Edits to a nanobody against a DUF1566 protein

The target is the DUF1566 domain-containing protein from Celeribacter baekdonensis.

Target sequence: MTDQTSGLVWQRCAVGMEWAANESRCIGEPEGLDLNAAHDAAANAAGGWRVPTGAELETLLFDTCEGPKIDSTAFPNISSSDFGDGANFWTSTEAMPGMFYYFEFMHGYVDMHSPGFTLSALLVRDQ

Starting nanobody binder, numbered sequentially rather than by an antibody scheme: EVQLQESGGGLVQAGGSLRLSCAASGRTSGIYEMGWFRQAPGKEREFVAEIDLDDGRTYYADSVKGRFTISRDNAKNTVYLQMNSLKPEDTAVYYCAAADRYGHRFGYWGQGTQVTVSS

The predicted pose of the binder on its target:
């Protein structure tokens, strides 16, 4: 999925899910990944995929009145279909040594965690 | 509204051990995670270890894995950092921090306790 404004290419589904073209949505469940596993998943997904920086992931924020703060047309179910607590996605941006930023899309804010914690990952690449 | 008090710091020879304690007081009902960070002179504060107070899961910086152990005593609202096989590079002020469910992560910090490891 290409964002023409940024020139970045995004996977439409969190790691662990697959795009189902006949349903126009992601199927399966997001894989819980620590940050190293998220980087490994990107490396194993041929095509130059990587964990996004915080600045890159921030470009996906979408001010909605209800539901997750992400464009649901482009990302119809970026995480589990419930979008309950914990729509949390790693970035590669270090907040301090040993702590990395992650985005919480349910409320549209950023926080930080140690890289051994398990979160979801959405992969990005350059065009 | 949450106070954190560290104790147990001191001077120790390389290869030695210390145990740090952090007692939480005040409005602790929202605290779900506690952790240890450290700051050596001239360096940024860095993550050391953290523990989830609900399920007990622990996480460690690579530099301390296998040497440091974080643990908890929920009845005392206290977490501990057992530091074994200490090295001179472990010398730092060690800070306890707590995460609140209703605020930003690690919004509460203690005053710090000095750990000095001599060669």

All structures and outcomes here are predictions from a structural model, and none has been checked by measurement.

The first mutant combines E50K in CDR2 with R105N in CDR3. Binder E50 hydrogen-bonds to target H113 and S114, while binder R105 hydrogen-bonds to target D111, M112 and H113. How does predicted affinity change?

Prediction: It falls, and the starting design remains the running best. The model cannot place this mutant on the target reliably. Reversing one charge and removing another may disrupt the polar contacts, but the two effects cannot be separated.

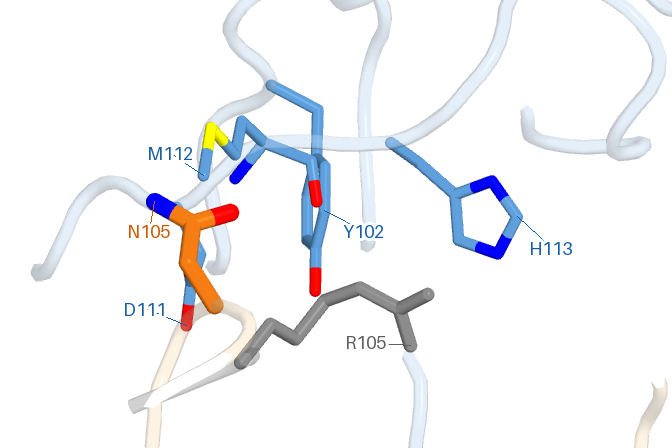
R105N, overlaid on the earlier design's pose near target Y102, D111, M112 and H113, with the old side chain gray, the new one orange and target residues blue. Here and below, any dashes link polar atoms that lie close in one sampled model; the description keeps to bonds found in a majority of the models.

E50T alone changes the binder glutamate that bonds to target H113 and S114. Would the complex be more or less stable?

Prediction: Less stable, with no dependable binding pose, so the edit is dropped. Threonine can form hydrogen bonds, but it is uncharged and probably too short to reach the same partners.

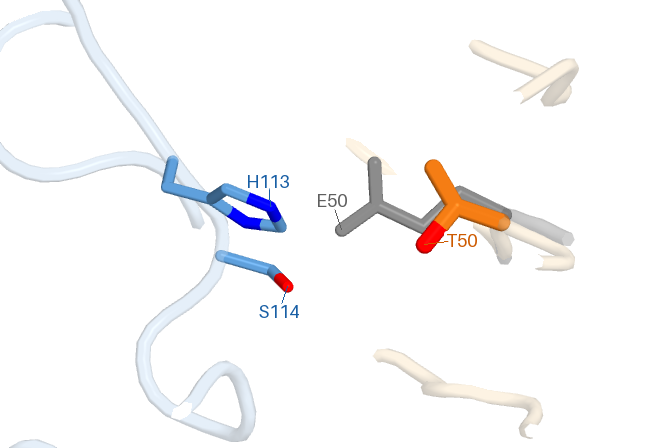
E50T beside target H113 and S114.

Y59D replaces a CDR2 tyrosine that rests against the target's loop residues G116 and F117. Does this mutant enhance binding?

Prediction: Yes, modelled binding improves greatly, and Y59D enters the running best. The aspartate still touches both residues and adds hydrogen bonds to target S114 and the backbone of G116. Binder E50, D52 and R57 also come into contact with target F117. A small hydrogen-bond acceptor seems to suit this loop better than a bulky ring.

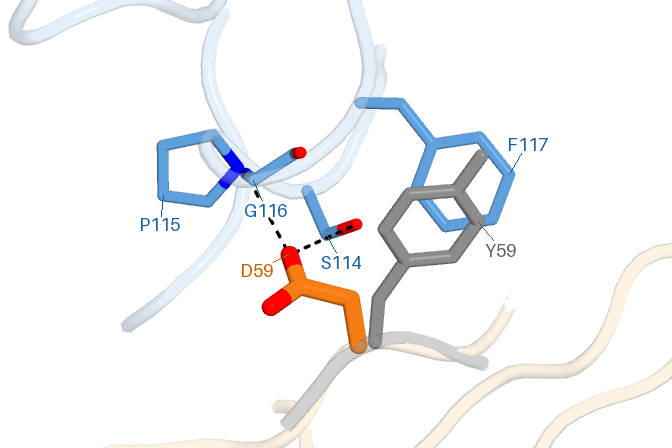
Y59D with target S114, P115, G116 and F117.

R105I changes a CDR3 arginine that lies against target Y102, D111 and H113. It bonds through its own backbone to D111, and also bonds to H113 and the backbone of M112. How does the edit alter the interaction?

Prediction: The interaction is diminished, and R105 stays. Isoleucine keeps the backbone bond to target D111 and touches D111 and M112, but loses the other bonds and the contact with Y102. A new bond from binder E33 to target H113 does not make up the difference. Arginine's reach and hydrogen-bond donors probably matter along this strand.

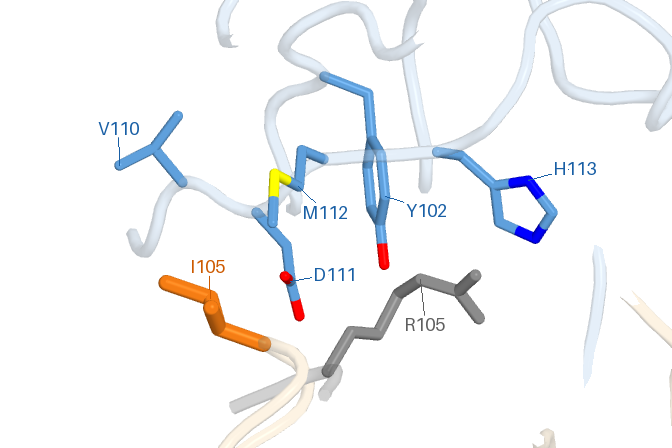
R105I with target Y102, V110, D111, M112 and H113.

E33D and R57Y are made together. Binder E33, in CDR1, only grazes target H113 and F117, while binder R57, in CDR2, leans on F117. What happens to predicted affinity?

Prediction: It falls, and the pair is discarded. D33 has no lasting contact with the target. Y57 touches target F117 and bonds to the backbone of G116 and F117, but binder E50, D52 and D59 all lose touch with F117. The new bonds may come at the price of a poorer fit nearby, though neither edit can be blamed alone.

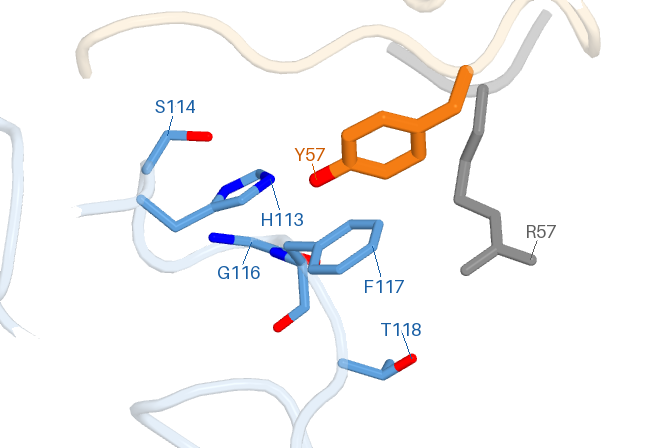
R57Y near target H113, S114, G116 and F117.

E50Q alters the binder glutamate that now bonds to target H113 and S114 and touches F117. Would the complex gain or lose stability?

Prediction: It is far less stable, with no trustworthy pose, so E50 stays. Glutamine is nearly the same shape as glutamate, which suggests that length is not enough and that the charged carboxylate matters.

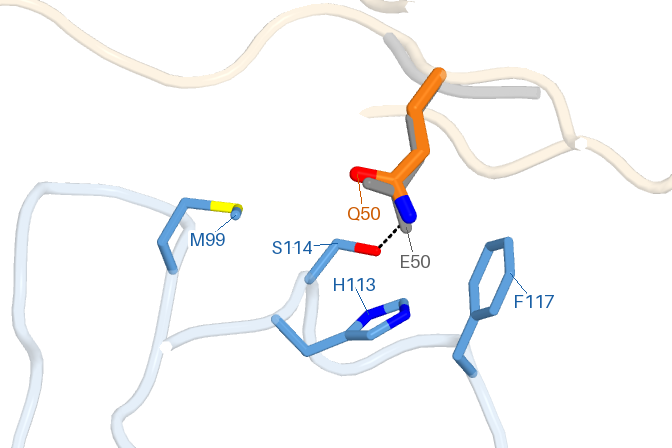
E50Q among target M99, H113, S114 and F117.

R57W puts tryptophan in place of the binder arginine that contacts target F117. Does this mutant bind better?

Prediction: Yes, computed binding is enhanced, and R57W joins Y59D in the running best. Tryptophan spreads across target H113, G116 and F117, and its broad ring probably covers this surface better than arginine. Binder E50, D52 and D59 lose their F117 contacts, just as in the mutant containing R57Y, so that loss alone is unlikely to explain the earlier decline.

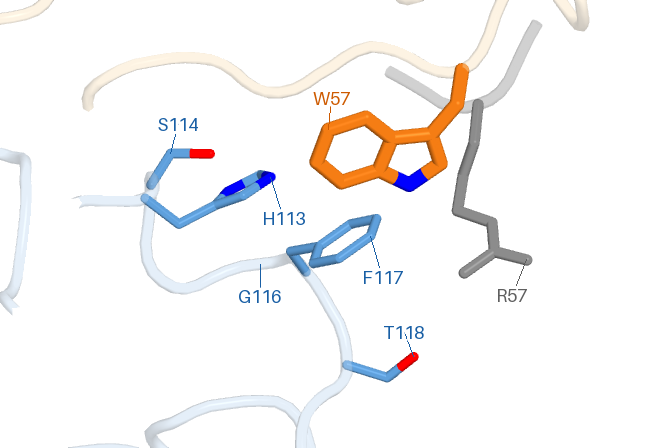
R57W with target H113, S114, G116 and F117.

D59E lengthens the binder aspartate that bonds to target S114 and the backbone of G116. What does this do to the interaction?

Prediction: The interaction is greatly diminished, and D59 is retained. Glutamate keeps the bond to target G116 but no longer bonds to or touches S114. Since the charge is unchanged, the extra carbon likely moves the carboxylate out of the position where it can serve both partners.

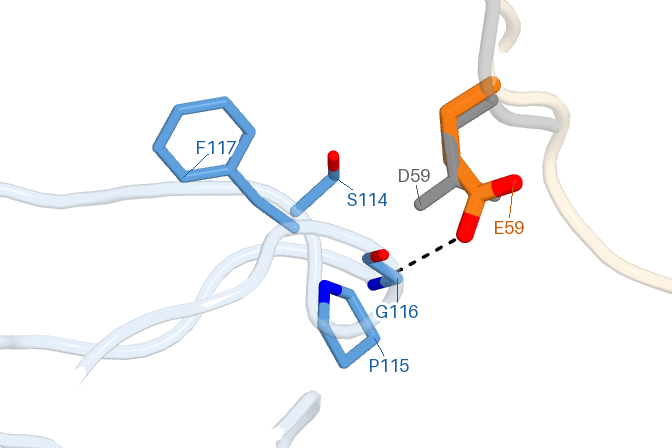
D59E with target S114, P115, G116 and F117.

R105D reverses the charge of the binder arginine that touches target Y102 and bonds to D111, M112 and H113. Describe the change in predicted affinity.

Prediction: It falls sharply, and the edit is dropped. The aspartate touches target M112, but the hydrogen bonds are gone and its negative charge sits close to target D111. Neighboring binder H104 also loses its bond to D111 and picks up contact with target Y109. Repulsion on top of lost bonds would explain a larger penalty than isoleucine brought.

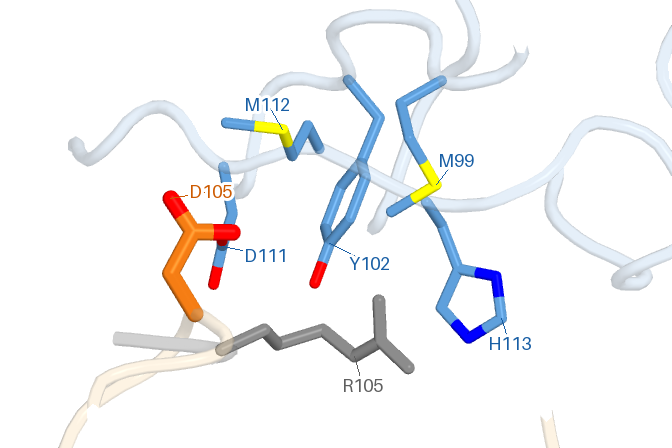
R105D with target M99, Y102, D111, M112 and H113.

E50R replaces the binder glutamate that, in the running best, bonds to target S114. If it went into the binder, would the complex be more or less stable?

Prediction: Much less stable, and the model finds no convincing pose. Arginine is larger and positive, and it donates hydrogen bonds where glutamate accepts them, so it probably cannot play the same part. The running best keeps E50.

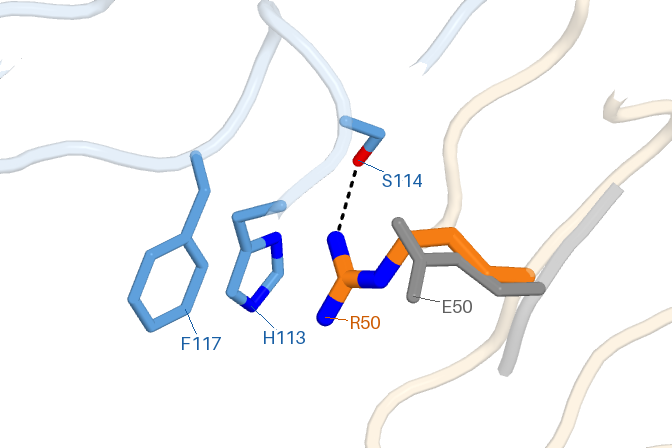
E50R near target H113, S114 and F117.

The next mutant pairs E33D with D52N. Binder E33 just brushes target H113, and binder D52, in CDR2, has no persistent target contact. Does the pair enhance binding?

Prediction: Yes, it enhances modelled binding, and both edits enter the running best. Neither new residue contacts the target consistently, and binder R105 loses touch with target Y102, so the contacts do not explain the gain. E33D also appeared in a mutant that fared worse, but neither edit is tested alone, and the credit belongs to the pair.

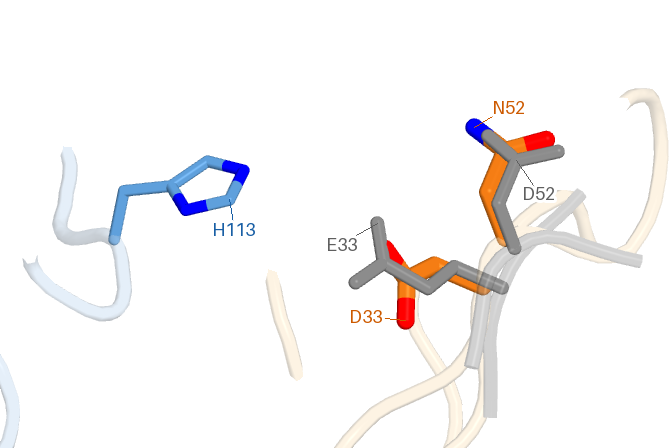
E33D and D52N, with target H113.

G103R adds a long, positive side chain at a binder glycine in CDR3 that only skims target D111. State how the edit alters the interaction.

Prediction: The interaction is strongly diminished, and G103 stays. The arginine finds no stable partner, even with the acidic D111 in the vicinity. Binder H104 loses its bond to target D111, while binder E50 gains one to target H113. Glycine may permit a loop shape that holds H104 in place.

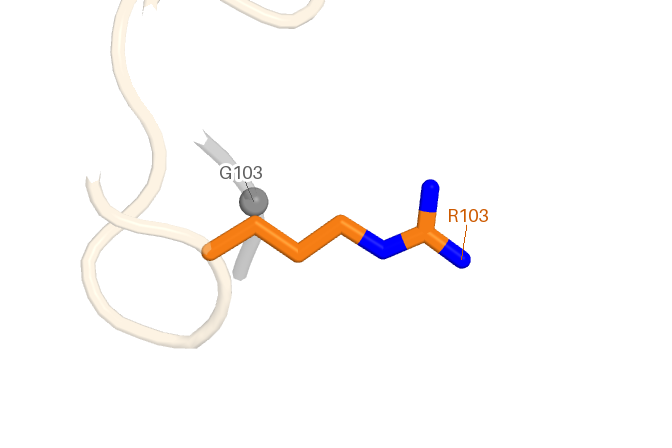
G103R, with no target residue near enough to be drawn.

F106Y adds a hydroxyl to the binder's CDR3 phenylalanine, which sits against target M99 and M112. How does predicted affinity respond?

Prediction: It holds about steady, and the running best keeps F106. Tyrosine touches the same methionines, so the ring appears to do the work and the hydroxyl to add little. Elsewhere, binder E50 gains a bond to target H113, and binder H104 no longer rests against target D111.

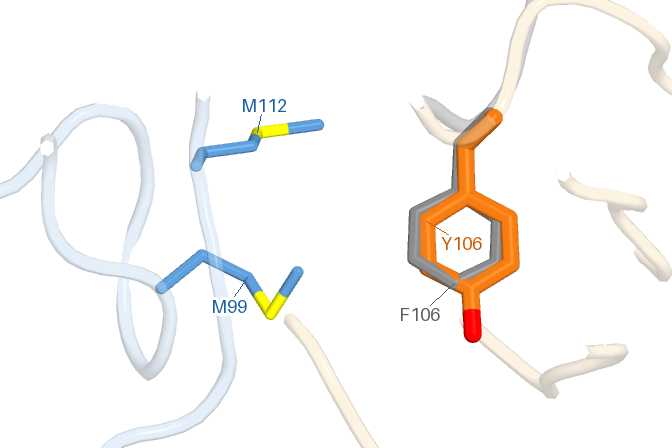
F106Y against target M99 and M112.

D59L swaps in leucine for the binder aspartate that touches and bonds to target S114 and G116. Would the complex be more or less stable?

Prediction: Far less stable, with no reliable placement on the target, so the edit is discarded. Leucine branches like aspartate but its side chain cannot hydrogen-bond, which suggests that this spot needs polar contacts as well as the right shape.

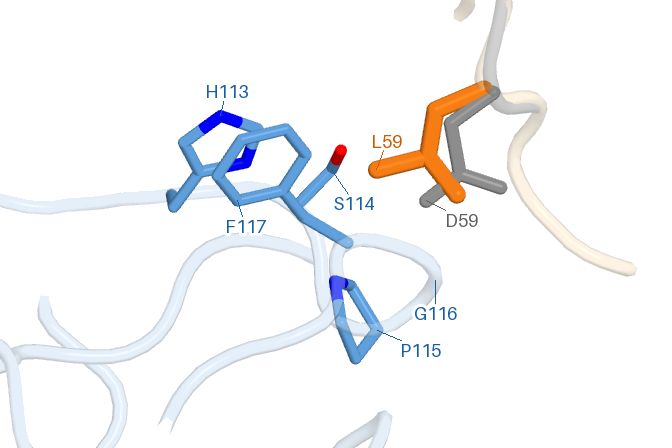
D59L, overlaid on the earlier design's pose near target H113, S114, P115, G116 and F117.

E50D and D59N are made together. Binder E50 bonds to target S114, including its backbone, and binder D59 bonds to S114 and the backbone of G116. Does this mutant enhance binding?

Prediction: No, expected binding is greatly reduced, the pose is uncertain, and neither edit is kept. Shortening one acid and neutralizing the other may loosen the hold on target S114 from both sides, although either edit could be responsible.

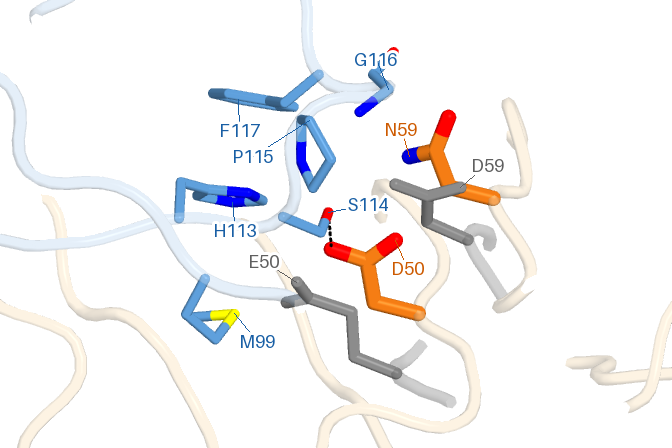
D59N and E50D near target M99, H113, S114, G116 and F117.

The best design overall carries E33D, D52N, R57W and Y59D. It is predicted to bind far better than the start, and its interface is modelled with confidence.

Final binder sequence: EVQLQESGGGLVQAGGSLRLSCAASGRTSGIYDMGWFRQAPGKEREFVAEINLDDGWTDYADSVKGRFTISRDNAKNTVYLQMNSLKPEDTAVYYCAAADRYGHRFGYWGQGTQVTVSS

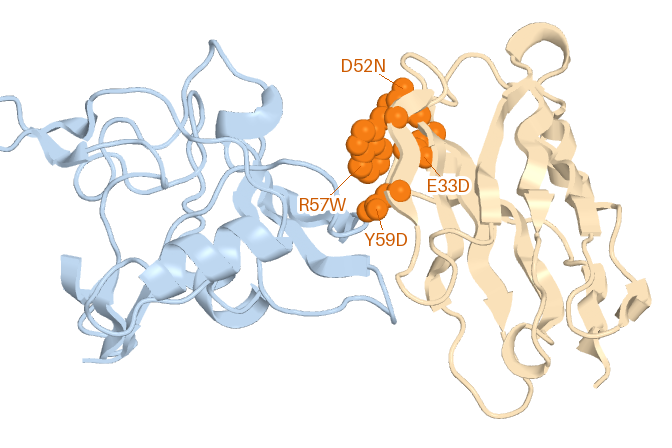
The whole final complex, with the target pale blue, the binder pale orange and the side chains that differ from the start as orange spheres.

The predictions favor gripping target S114 with two acids of particular lengths: glutamate at binder position 50 and aspartate at 59, which also bonds to the backbone of target G116. They favor tryptophan at binder 57 to cover target H113, G116 and F117. Along the target strand from D111 to H113, they favor arginine at binder 105, with binder H104 bonding to D111 and glycine at 103. Target M99 and M112 accept either phenylalanine or tyrosine at binder 106. D33 and N52 are favored as a pair, for reasons the contacts do not show.

The binder's framework completes the modelled interface, though it is never edited. Its F37 touches target M96, its E44 and E46 touch P97, and its F47 makes a backbone bond with P97 while lying against G98, M99 and S114.

The predictions argue against neutral or positive residues at binder 50, a longer acid or a hydrophobic residue at 59, an acidic or hydrophobic residue at 105 beside target D111, and arginine in place of binder G103.